# Mutating a nanobody against a NIPSNAP domain protein

The nanobody covered an acidic surface on a NIPSNAP domain-containing protein from Bacillota: a loop rich in aspartate and glutamate, neighbouring helices, and strands bearing aromatic side chains. All structures and binding outcomes here came from computation, and none was measured.

Target sequence: MKVELTRFKVKEGKSHKVDEWMKLLHDRMGEVLLTLGDEKMHVETIFRECLNGEEFLYWYSVQGEGGSDVEDSEHDIDRLHIEYWEECIDSSYKHKDLKTEVVMIQENIKNVILEGS

Starting nanobody: QLQLVESGGGLVQAGGSLRLSCTASGRIKRMGWFRQGPGKEREFVASIFWDGVHTYYADSVKGRFTISRDNAKNTLYLQMNSLKSEDTAVYYCAKARGTLPRPFSDSPEEYYVWGKGTRVTVSS

Backbone model:
């Protein structure tokens, strides 16, 4: 089980496009959930922050080990996601993988996650 | 079990060109090329998303290498032009996790299926 938090910078002036992007993910959650299952992505959560006039997205994930070793399923949501990413995310900013210090999960929940791995 | 098989490696003179192929046994959303030179760590070369349009390159190869794919054949290509001696390496194709949020990763730790590699030697 791998728990990660990664920070990405939003391009200046793109907050409204991030709003559209988050709405797309929310409105098409059924397709999103299919992509998560294919990739052993048990939890994925997106946070947004404005800090010192800059806007950031934080991507929190709880992943199964080893990744996917079978062929990928194709979903239209993946293409739309990439298009929003390219429009909204400032690629000149080096993304930040934050250090995971402690993961606290109740045993019954951890067992469900590991069985789904 | 998904498998990746590289081909097209060989000996080529500096300034020359070479095209690598990687055939996958199934569909892959995010694929990339890595290379490992003698005594070096495996380094990112290029990646491509399944749409064939969103591509990413290491600075050291940008403008010289072109990544492409043929989804009907489940095949990834790396066209290498203007080769230099520092391009000498074993080249690996790899599958990344197809997860949102990022379209590519330059970290080998995010790649979970690897080919056996194909050797490229650039002579002076």
């Amino acid at each position: 089980m791998k728990v990660e938090l990664t920070r990405f910078k939003v391009k200046e002036g793109k907050s409204h496009k991030v709003d559209e992007w988050m709405k797309l993910l929310h409105d098409r959650m059924g397709e999103v959930l299919l992509t998560l299952g294919d990739e052993k992505m048990h939890v994925e959560t997106i946070f947004r922050e404005c800090l010192n006039g800059e806007e950031f997205l934080y991507w929190y994930s709880v992943q199964g080990e080893g990744g996917s070793d079978v062929e990928d399923s194709e979903h239209d949501i993946d293409r739309l996601h990439i298009e929003y990413w390219e429009e909204c995310i400032d690629s000149s900013y080096k993304h930040k993988d934050l250090k995971t210090e402690v993961v606290m999960i109740q045993e019954n929940i951890k067992n469900v996650i590991l069985e789904g791995s | 079990q998904l498998q990746l098989v590289e081909s097209g490696g060989g000996l080529v003179q500096a300034g020359g060109s070479l095209r690598l192929s990687c055939t996958a046994s199934g569909r892959i959303k995010r694929m990339g090329w890595f290379r490992q030179g003698p005594g070096k760590e495996r380094e990112f070369v290029a990646s491509i998303f399944w749409d064939g349009v969103h591509t990413y390159y290491a600075d050291s190869v940008k403008g010289r290498f072109t990544i492409s794919r043929d989804n009907a054949k489940n095949t990834l290509y790396l066209q290498m032009n203007s080769l230099k001696s520092e391009d000498t390496a074993v080249y690996y194709c790899a599958k990344a996790r197809g997860t949102l949020p990022r379209p590519f990763s330059d970290s080998p730790e995010e790649y979970y299926v690897w080919g056996k590699g194909t050797r490229v030697t650039v002579s002076s």

Residues are numbered sequentially along each chain, not by an antibody scheme. Each round mutated the nanobody's working design, the best so far. CDR1, CDR2 and CDR3 are its binding loops.

## Round 1: Lys95Asn/Thr99Ala/Tyr112Val

Lys95Asn/Thr99Ala/Tyr112Val was predicted to bind more weakly and was dropped. In CDR3, Lys95 had formed salt bridges with target Glu39 and Asp72, Thr99 had touched target Glu39 and Met41, and Tyr112 had covered target Gly66 and Gly67. The variant could not be placed reliably, and losing the lysine's charge was one plausible cause.

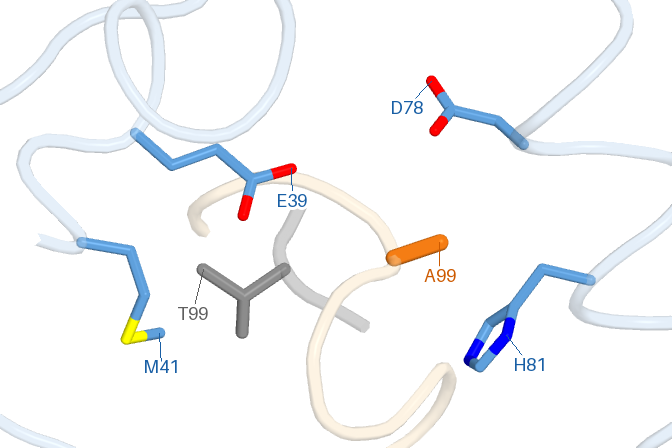
Thr99Ala beside target Glu39 and Met41, with the old side chain gray, the new one orange and target residues blue. Here and below, any dashes link polar atoms that lie close in one sampled model; only those that persist from model to model count as bonds in the text.

## Round 2: Lys29Tyr/Lys95Tyr/Thr99Asn

By the model, Lys29Tyr/Lys95Tyr/Thr99Asn was far less likely to bind, so it was discarded. Lys29 in CDR1 had paired with target Asp78 and hydrogen-bonded to the target's Ser73 backbone. No dependable complex emerged, but removing two lysines probably reduced attraction to this acidic surface.

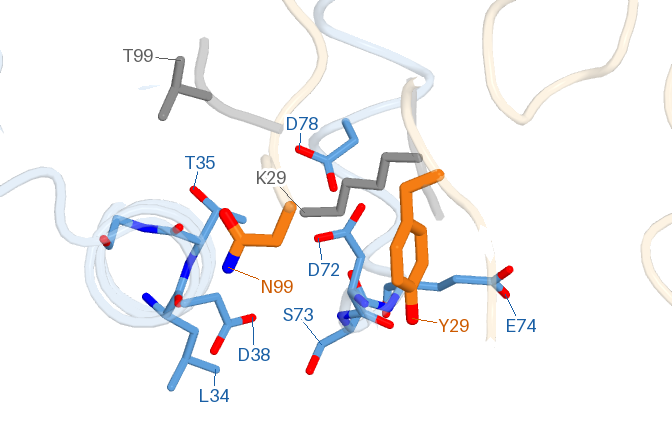
Lys29Tyr/Thr99Asn laid onto the earlier pose, near target Asp38, Asp72 and Asp78.

## Round 3: Phe49Tyr/Lys95Glu/Asp106Gly

Predicted binding was much weaker with Phe49Tyr/Lys95Glu/Asp106Gly, which was not kept. Phe49 in CDR2 had rested against target Asp78 and Ile82, while binder Asp106 only grazed target Lys94. The new arrangement was uncertain, though a glutamate replacing Lys95 would likely repel the lysine's acidic partners.

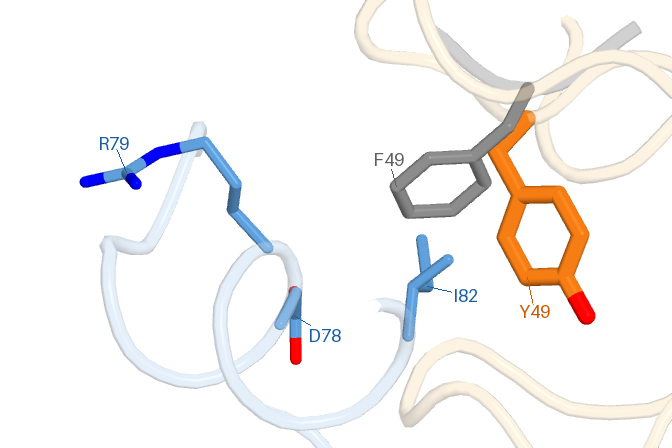
Phe49Tyr with target Asp78, Arg79 and Ile82.

## Round 4: Lys29His/Arg97Gln/Pro103Ala

Lys29His/Arg97Gln/Pro103Ala was less likely to bind, by the model, and was set aside. Binder Arg97 had hydrogen-bonded to target Glu39, Gly64 and Gln63, and Pro103 had nestled against target Ile82 and Trp85. Mostly neutral histidine probably replaced Lys29 poorly, but there was no trustworthy structure to check.

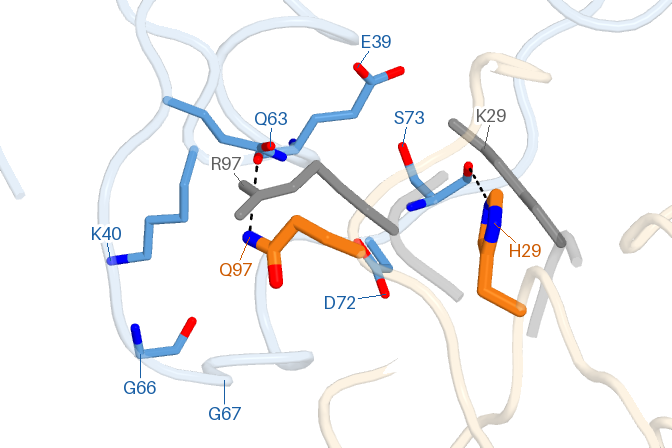
Lys29His/Arg97Gln near target Glu39, Gln63 and Asp72.

## Round 5: Phe49His/Arg102Ile/Pro103Leu

The model predicted weaker binding for Phe49His/Arg102Ile/Pro103Leu, leaving the starting nanobody in place. Arg102 in CDR3 had lain against target Phe8 and Trp85, hydrogen-bonded to target His95 and paired with target Asp97. Isoleucine cannot supply those polar links, although the unresolved placement left all three mutations suspect.

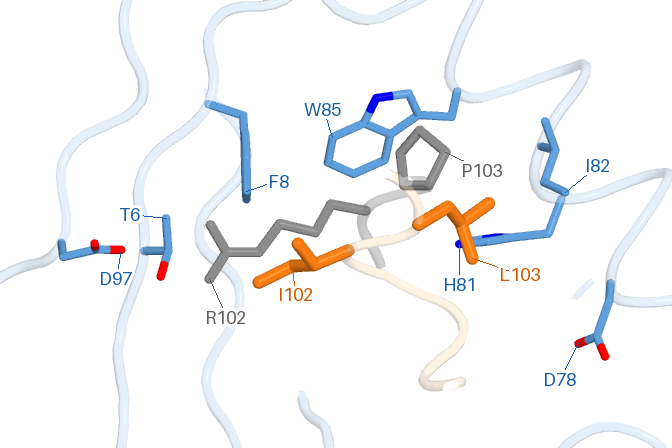
Arg102Ile/Pro103Leu among target Phe8, Trp85 and Asp97.

## Round 6: Pro101Ser/Phe104Ile/Ser107Glu

Pro101Ser/Phe104Ile/Ser107Glu was predicted to bind more tightly and became the working design. Ser101 kept the backbone hydrogen bond to target His81 but gave up proline's packing against target Trp59 and Trp85. Two CDR3 positions without stable partners became engaged: Ile104 met target Phe8 and His95, and Glu107 formed a salt bridge with target Lys94. The wider footprint may have helped, but no single mutation could be credited.

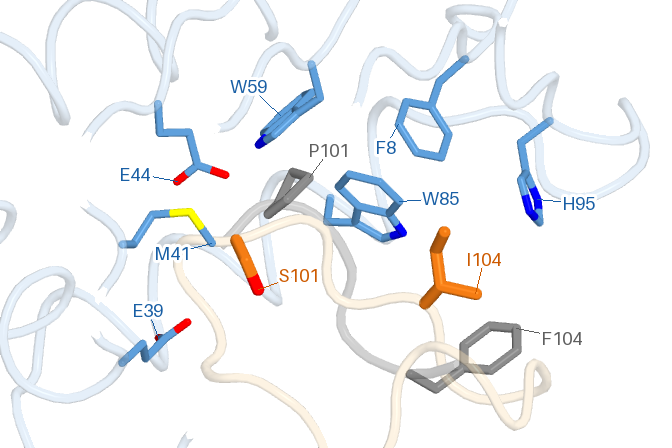
Pro101Ser/Phe104Ile with target Phe8, Trp59, Trp85 and His95.

## Round 7: Thr99Asn/Leu100Trp/Ile104Phe

Thr99Asn/Leu100Trp/Ile104Phe left predicted binding about the same and was not adopted. Trp100 retained leucine's contacts with target Val32, Thr35, Ile77 and His81, adding Leu25 and a hydrogen bond to Asp78. Asn99 exchanged target Asp78 and His81 for Met41, while Phe104 shifted onto target Ile82, Trp85 and Glu86. Gains and losses apparently cancelled.

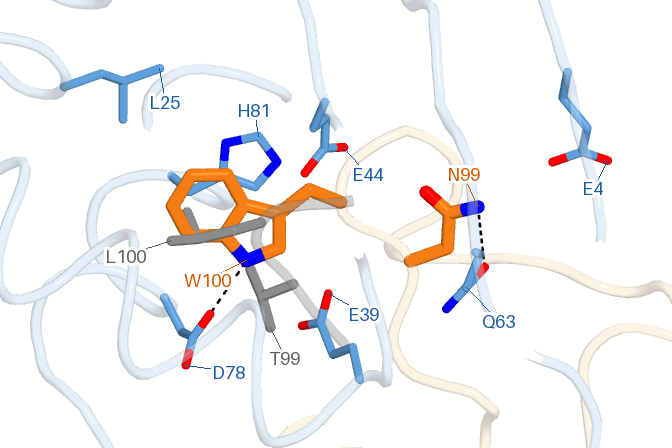
Thr99Asn/Leu100Trp near target Leu25, Asp78 and His81.

## Round 8: Phe49Leu

Phe49Leu alone made the nanobody far less likely to bind, by the model, so phenylalanine stayed. Its ring had spanned target Asp78, Arg79 and Ile82, whereas leucine reached only Ile82. The binder's N-terminus also lost contacts with target Asp69 and Glu71. A broad, flat ring seemed to seat the nanobody on this helix better than a branched side chain.

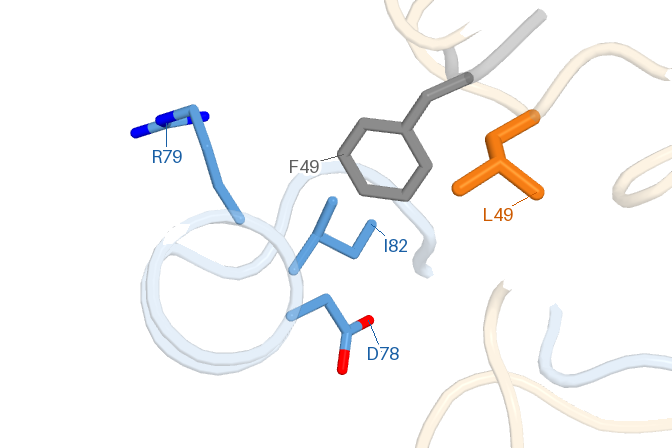
Phe49Leu beside target Asp78, Arg79 and Ile82.

## Round 9: Gly26Arg/Arg27Asn/Asp51Lys

Gly26Arg/Arg27Asn/Asp51Lys was predicted to bind much more weakly and was rejected. Arg27 in CDR1 had made a salt bridge with target Glu71 and backbone hydrogen bonds with target Asp72. Binder Gly26 and Asp51 had been peripheral. The variant found no convincing placement despite its added positive charge, suggesting that location mattered more than total charge.

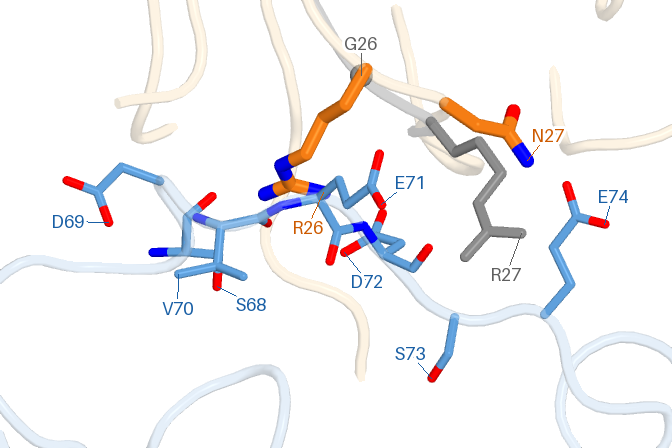
Gly26Arg/Arg27Asn laid onto the earlier pose, beside target Glu71 and Asp72.

## Round 10: Trp50Tyr

With Trp50Tyr, binding was about as likely as before, by the model, and tryptophan was retained. Trp50 in CDR2 had leaned on target Glu74, which tyrosine only brushed. A smaller aromatic ring appeared sufficient here.

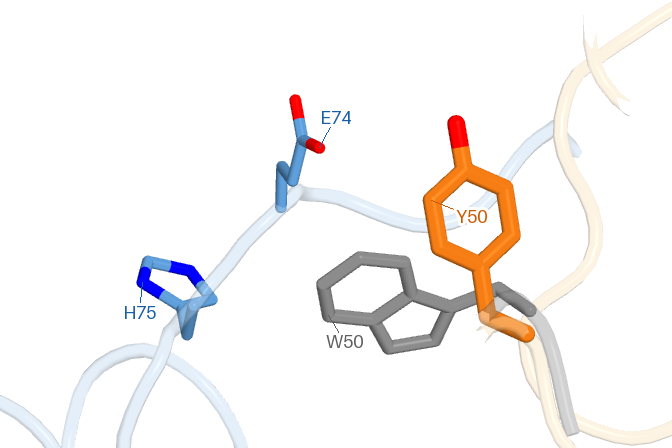
Trp50Tyr next to target Glu74 and His75.

## Round 11: Ile28Val/Ser101Gly/Ile104Leu

Ile28Val/Ser101Gly/Ile104Leu weakened predicted binding and was dropped. Binder position 28 remained marginal, and Gly101 preserved the backbone bond to target His81. Leu104 moved from target Phe8 and His95 to Ile82. That shift, or glycine's flexibility, may have unsettled CDR3.

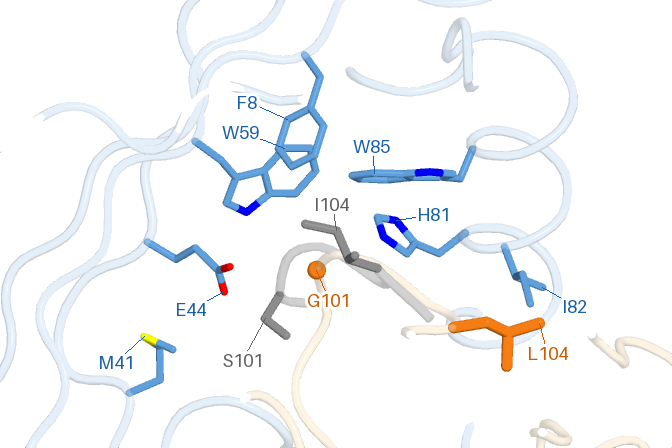
Ser101Gly/Ile104Leu with target Phe8, His81 and Ile82.

## Round 12: Gly98Phe

The model predicted tighter binding for Gly98Phe, which joined the working design. Glycine had offered a backbone hydrogen bond to target Glu39; phenylalanine instead lay against target Thr35, Asp78 and Ile82. Nearby, binder Leu100 gained target Leu36, and binder Ser101 reached target Glu44 and Trp59. The ring probably filled space between two helices, outweighing the contacts lost at the binder's N-terminus and Lys29.

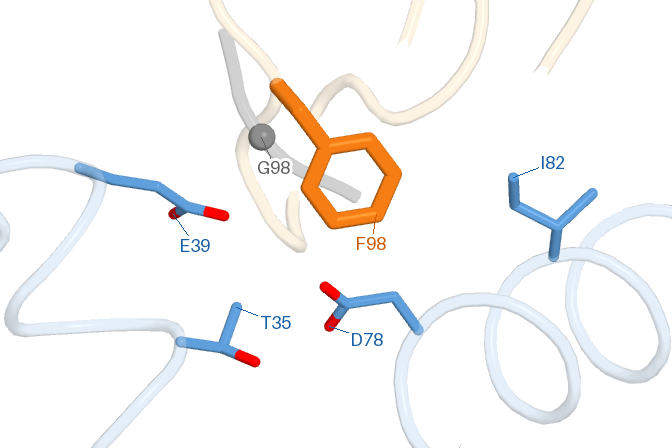
Gly98Phe among target Thr35, Glu39, Asp78 and Ile82.

## Round 13: Trp50Ser

Trp50Ser was far less likely to bind, by the model, and went no further. It removed the ring that had touched target Glu74, and the complex could not be modelled with confidence. Since tyrosine had been tolerated, aromatic bulk seemed important, perhaps also for supporting CDR2's shape.

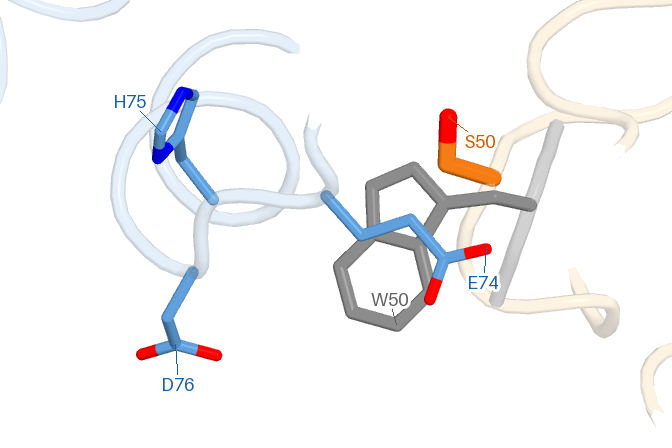
Trp50Ser laid onto the earlier pose, near target Glu74, His75 and Asp76.

## Round 14: Arg30Phe/Thr55Lys/Tyr112Asp

Predicted binding hardly changed with Arg30Phe/Thr55Lys/Tyr112Asp, so the working design stood. Phe30 settled against target Ile82, which arginine had only skimmed, and binder position 55 remained without a stable partner. Asp112 still touched target Ser68 but lost tyrosine's hydrogen bond and brought negative charge near target Glu39. Added packing may have offset that repulsion.

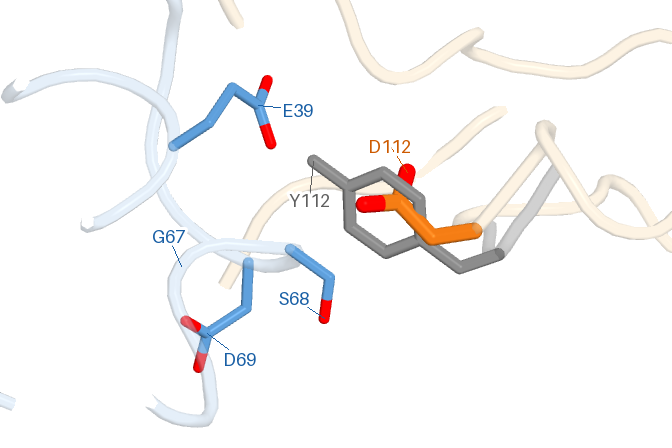
Tyr112Asp beside target Glu39, Gly67 and Ser68.

## Round 15: Pro108Leu

Much weaker binding was predicted for Pro108Leu, and proline stayed. Neither residue made lasting target contact, so direct interactions did not explain the result. Elsewhere, binder Phe98 lost target Thr35 and binder Pro103 lost target Ile82, hinting that proline's rigidity held CDR3 in shape.

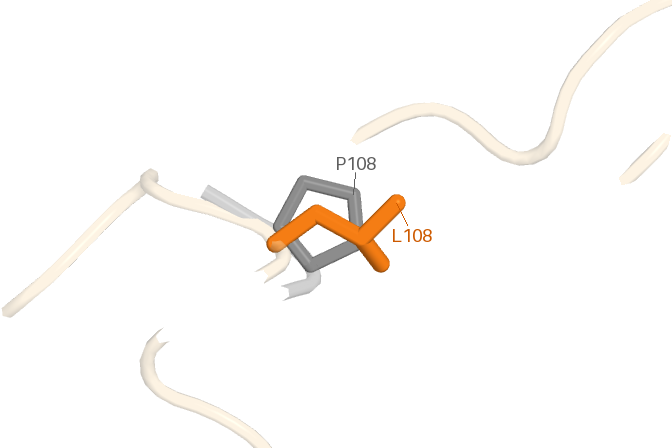
Pro108Leu, with the old binder laid onto the new pose and no target residue close enough to draw.

## Round 16: Phe98Gly/Ser101Pro/Ile104Phe

Phe98Gly/Ser101Pro/Ile104Phe, restoring three starting residues, was far less likely to bind, by the model, and was discarded. Gly98 regained its bond to target Glu39 but surrendered the ring's packing. Pro101 bonded to target His81 instead of Glu44, and Phe104 found no steady partner. Binder Glu107, the only mutation left, evidently could not sustain the earlier gains alone.

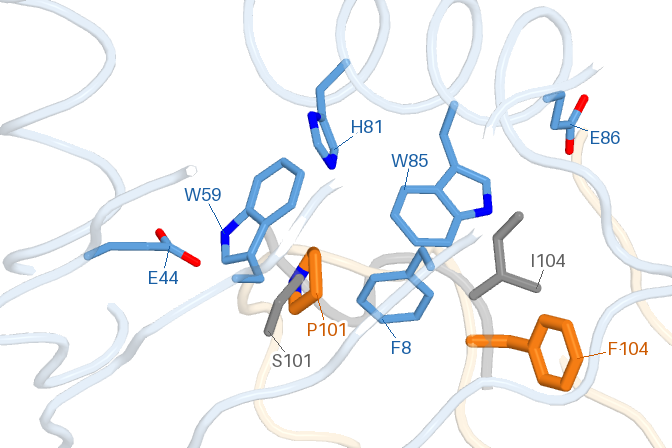
Ser101Pro/Ile104Phe near target Phe8, Glu44, Trp59 and His81.

## Round 17: Arg30Trp/Arg97Val/Tyr112Asp

Arg30Trp/Arg97Val/Tyr112Asp was predicted to bind more weakly and was not kept. Trp30 met target Ile82 and Asp112 touched target Ser68, much as in round 14. Binder Arg97 had made only glancing contacts, as did valine. Losing two arginines while adding an aspartate may have reduced longer-range attraction to the acidic target.

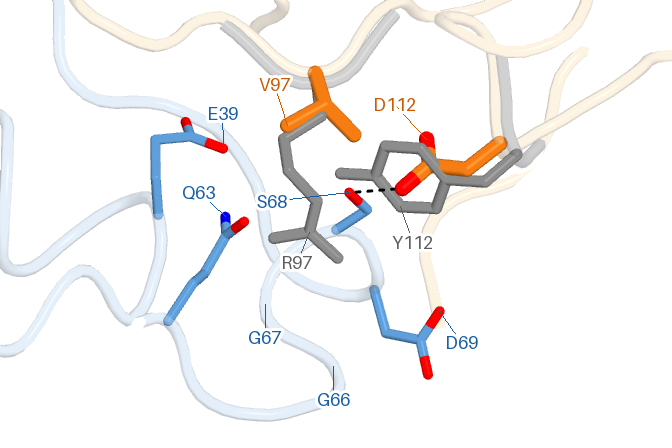
Arg97Val/Tyr112Asp with target Glu39, Gln63 and Ser68.

## Round 18: Ile28Asn/Lys29Thr/Phe98Glu

By the model, Ile28Asn/Lys29Thr/Phe98Glu made binding far less likely, and it was rejected. Binder Ile28 had scarcely reached the target, but Lys29 had bridged target Asp38 and Asp78. Threonine removed that charge, and glutamate replaced the ring lying against target Asp78. Repulsion and lost packing were plausible, though no reliable complex was obtained.

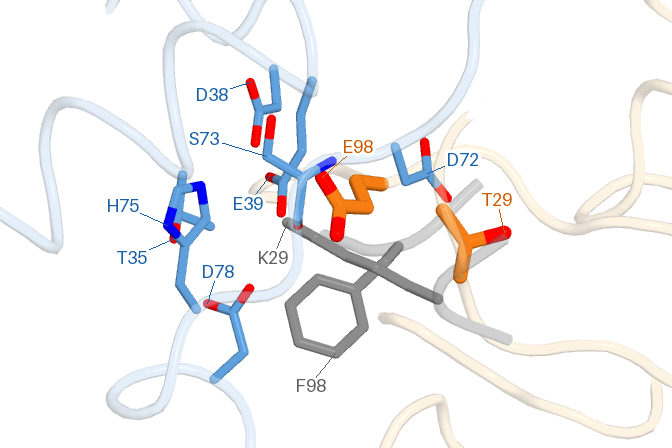
Lys29Thr/Phe98Glu laid onto the earlier pose, near target Thr35, Asp38 and Asp78.

## The final design and what the target wants

The best design came from round 12 and carried Gly98Phe/Pro101Ser/Phe104Ile/Ser107Glu. It was predicted to bind far more tightly than the start, with moderate confidence in the modelled interface.

Final nanobody: QLQLVESGGGLVQAGGSLRLSCTASGRIKRMGWFRQGPGKEREFVASIFWDGVHTYYADSVKGRFTISRDNAKNTLYLQMNSLKSEDTAVYYCAKARFTLSRPISDEPEEYYVWGKGTRVTVSS

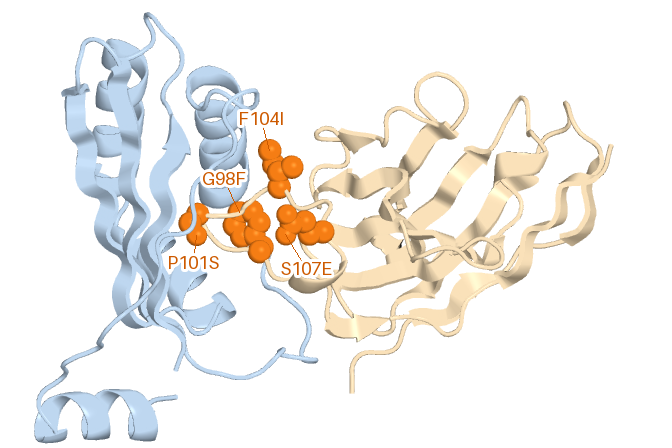
The final complex, with the target pale blue, the binder pale orange and side chains differing from the start as orange spheres.

The predictions favored aromatic rings at binder positions 49 and 98, both against target Asp78 and Ile82, and tryptophan or tyrosine at binder position 50. They also favored Pro108, probably for loop shape. Single mutations supported each of these preferences.

Grouped mutations gave less certain support to positive side chains facing particular acids: binder Lys29 at target Asp38 and Asp78, binder Lys95 at target Asp72, and binder Arg102 at target Asp97. The binder's Ser101, Ile104 and Glu107 were favored as a set, although only Ser101 kept clear contacts in the final model.

The predictions argued against stripping out those positive charges, placing acids at binder positions 95 or 98, trading the CDR2 rings for smaller nonaromatic side chains, and assuming that a loop residue without target contacts was free to change.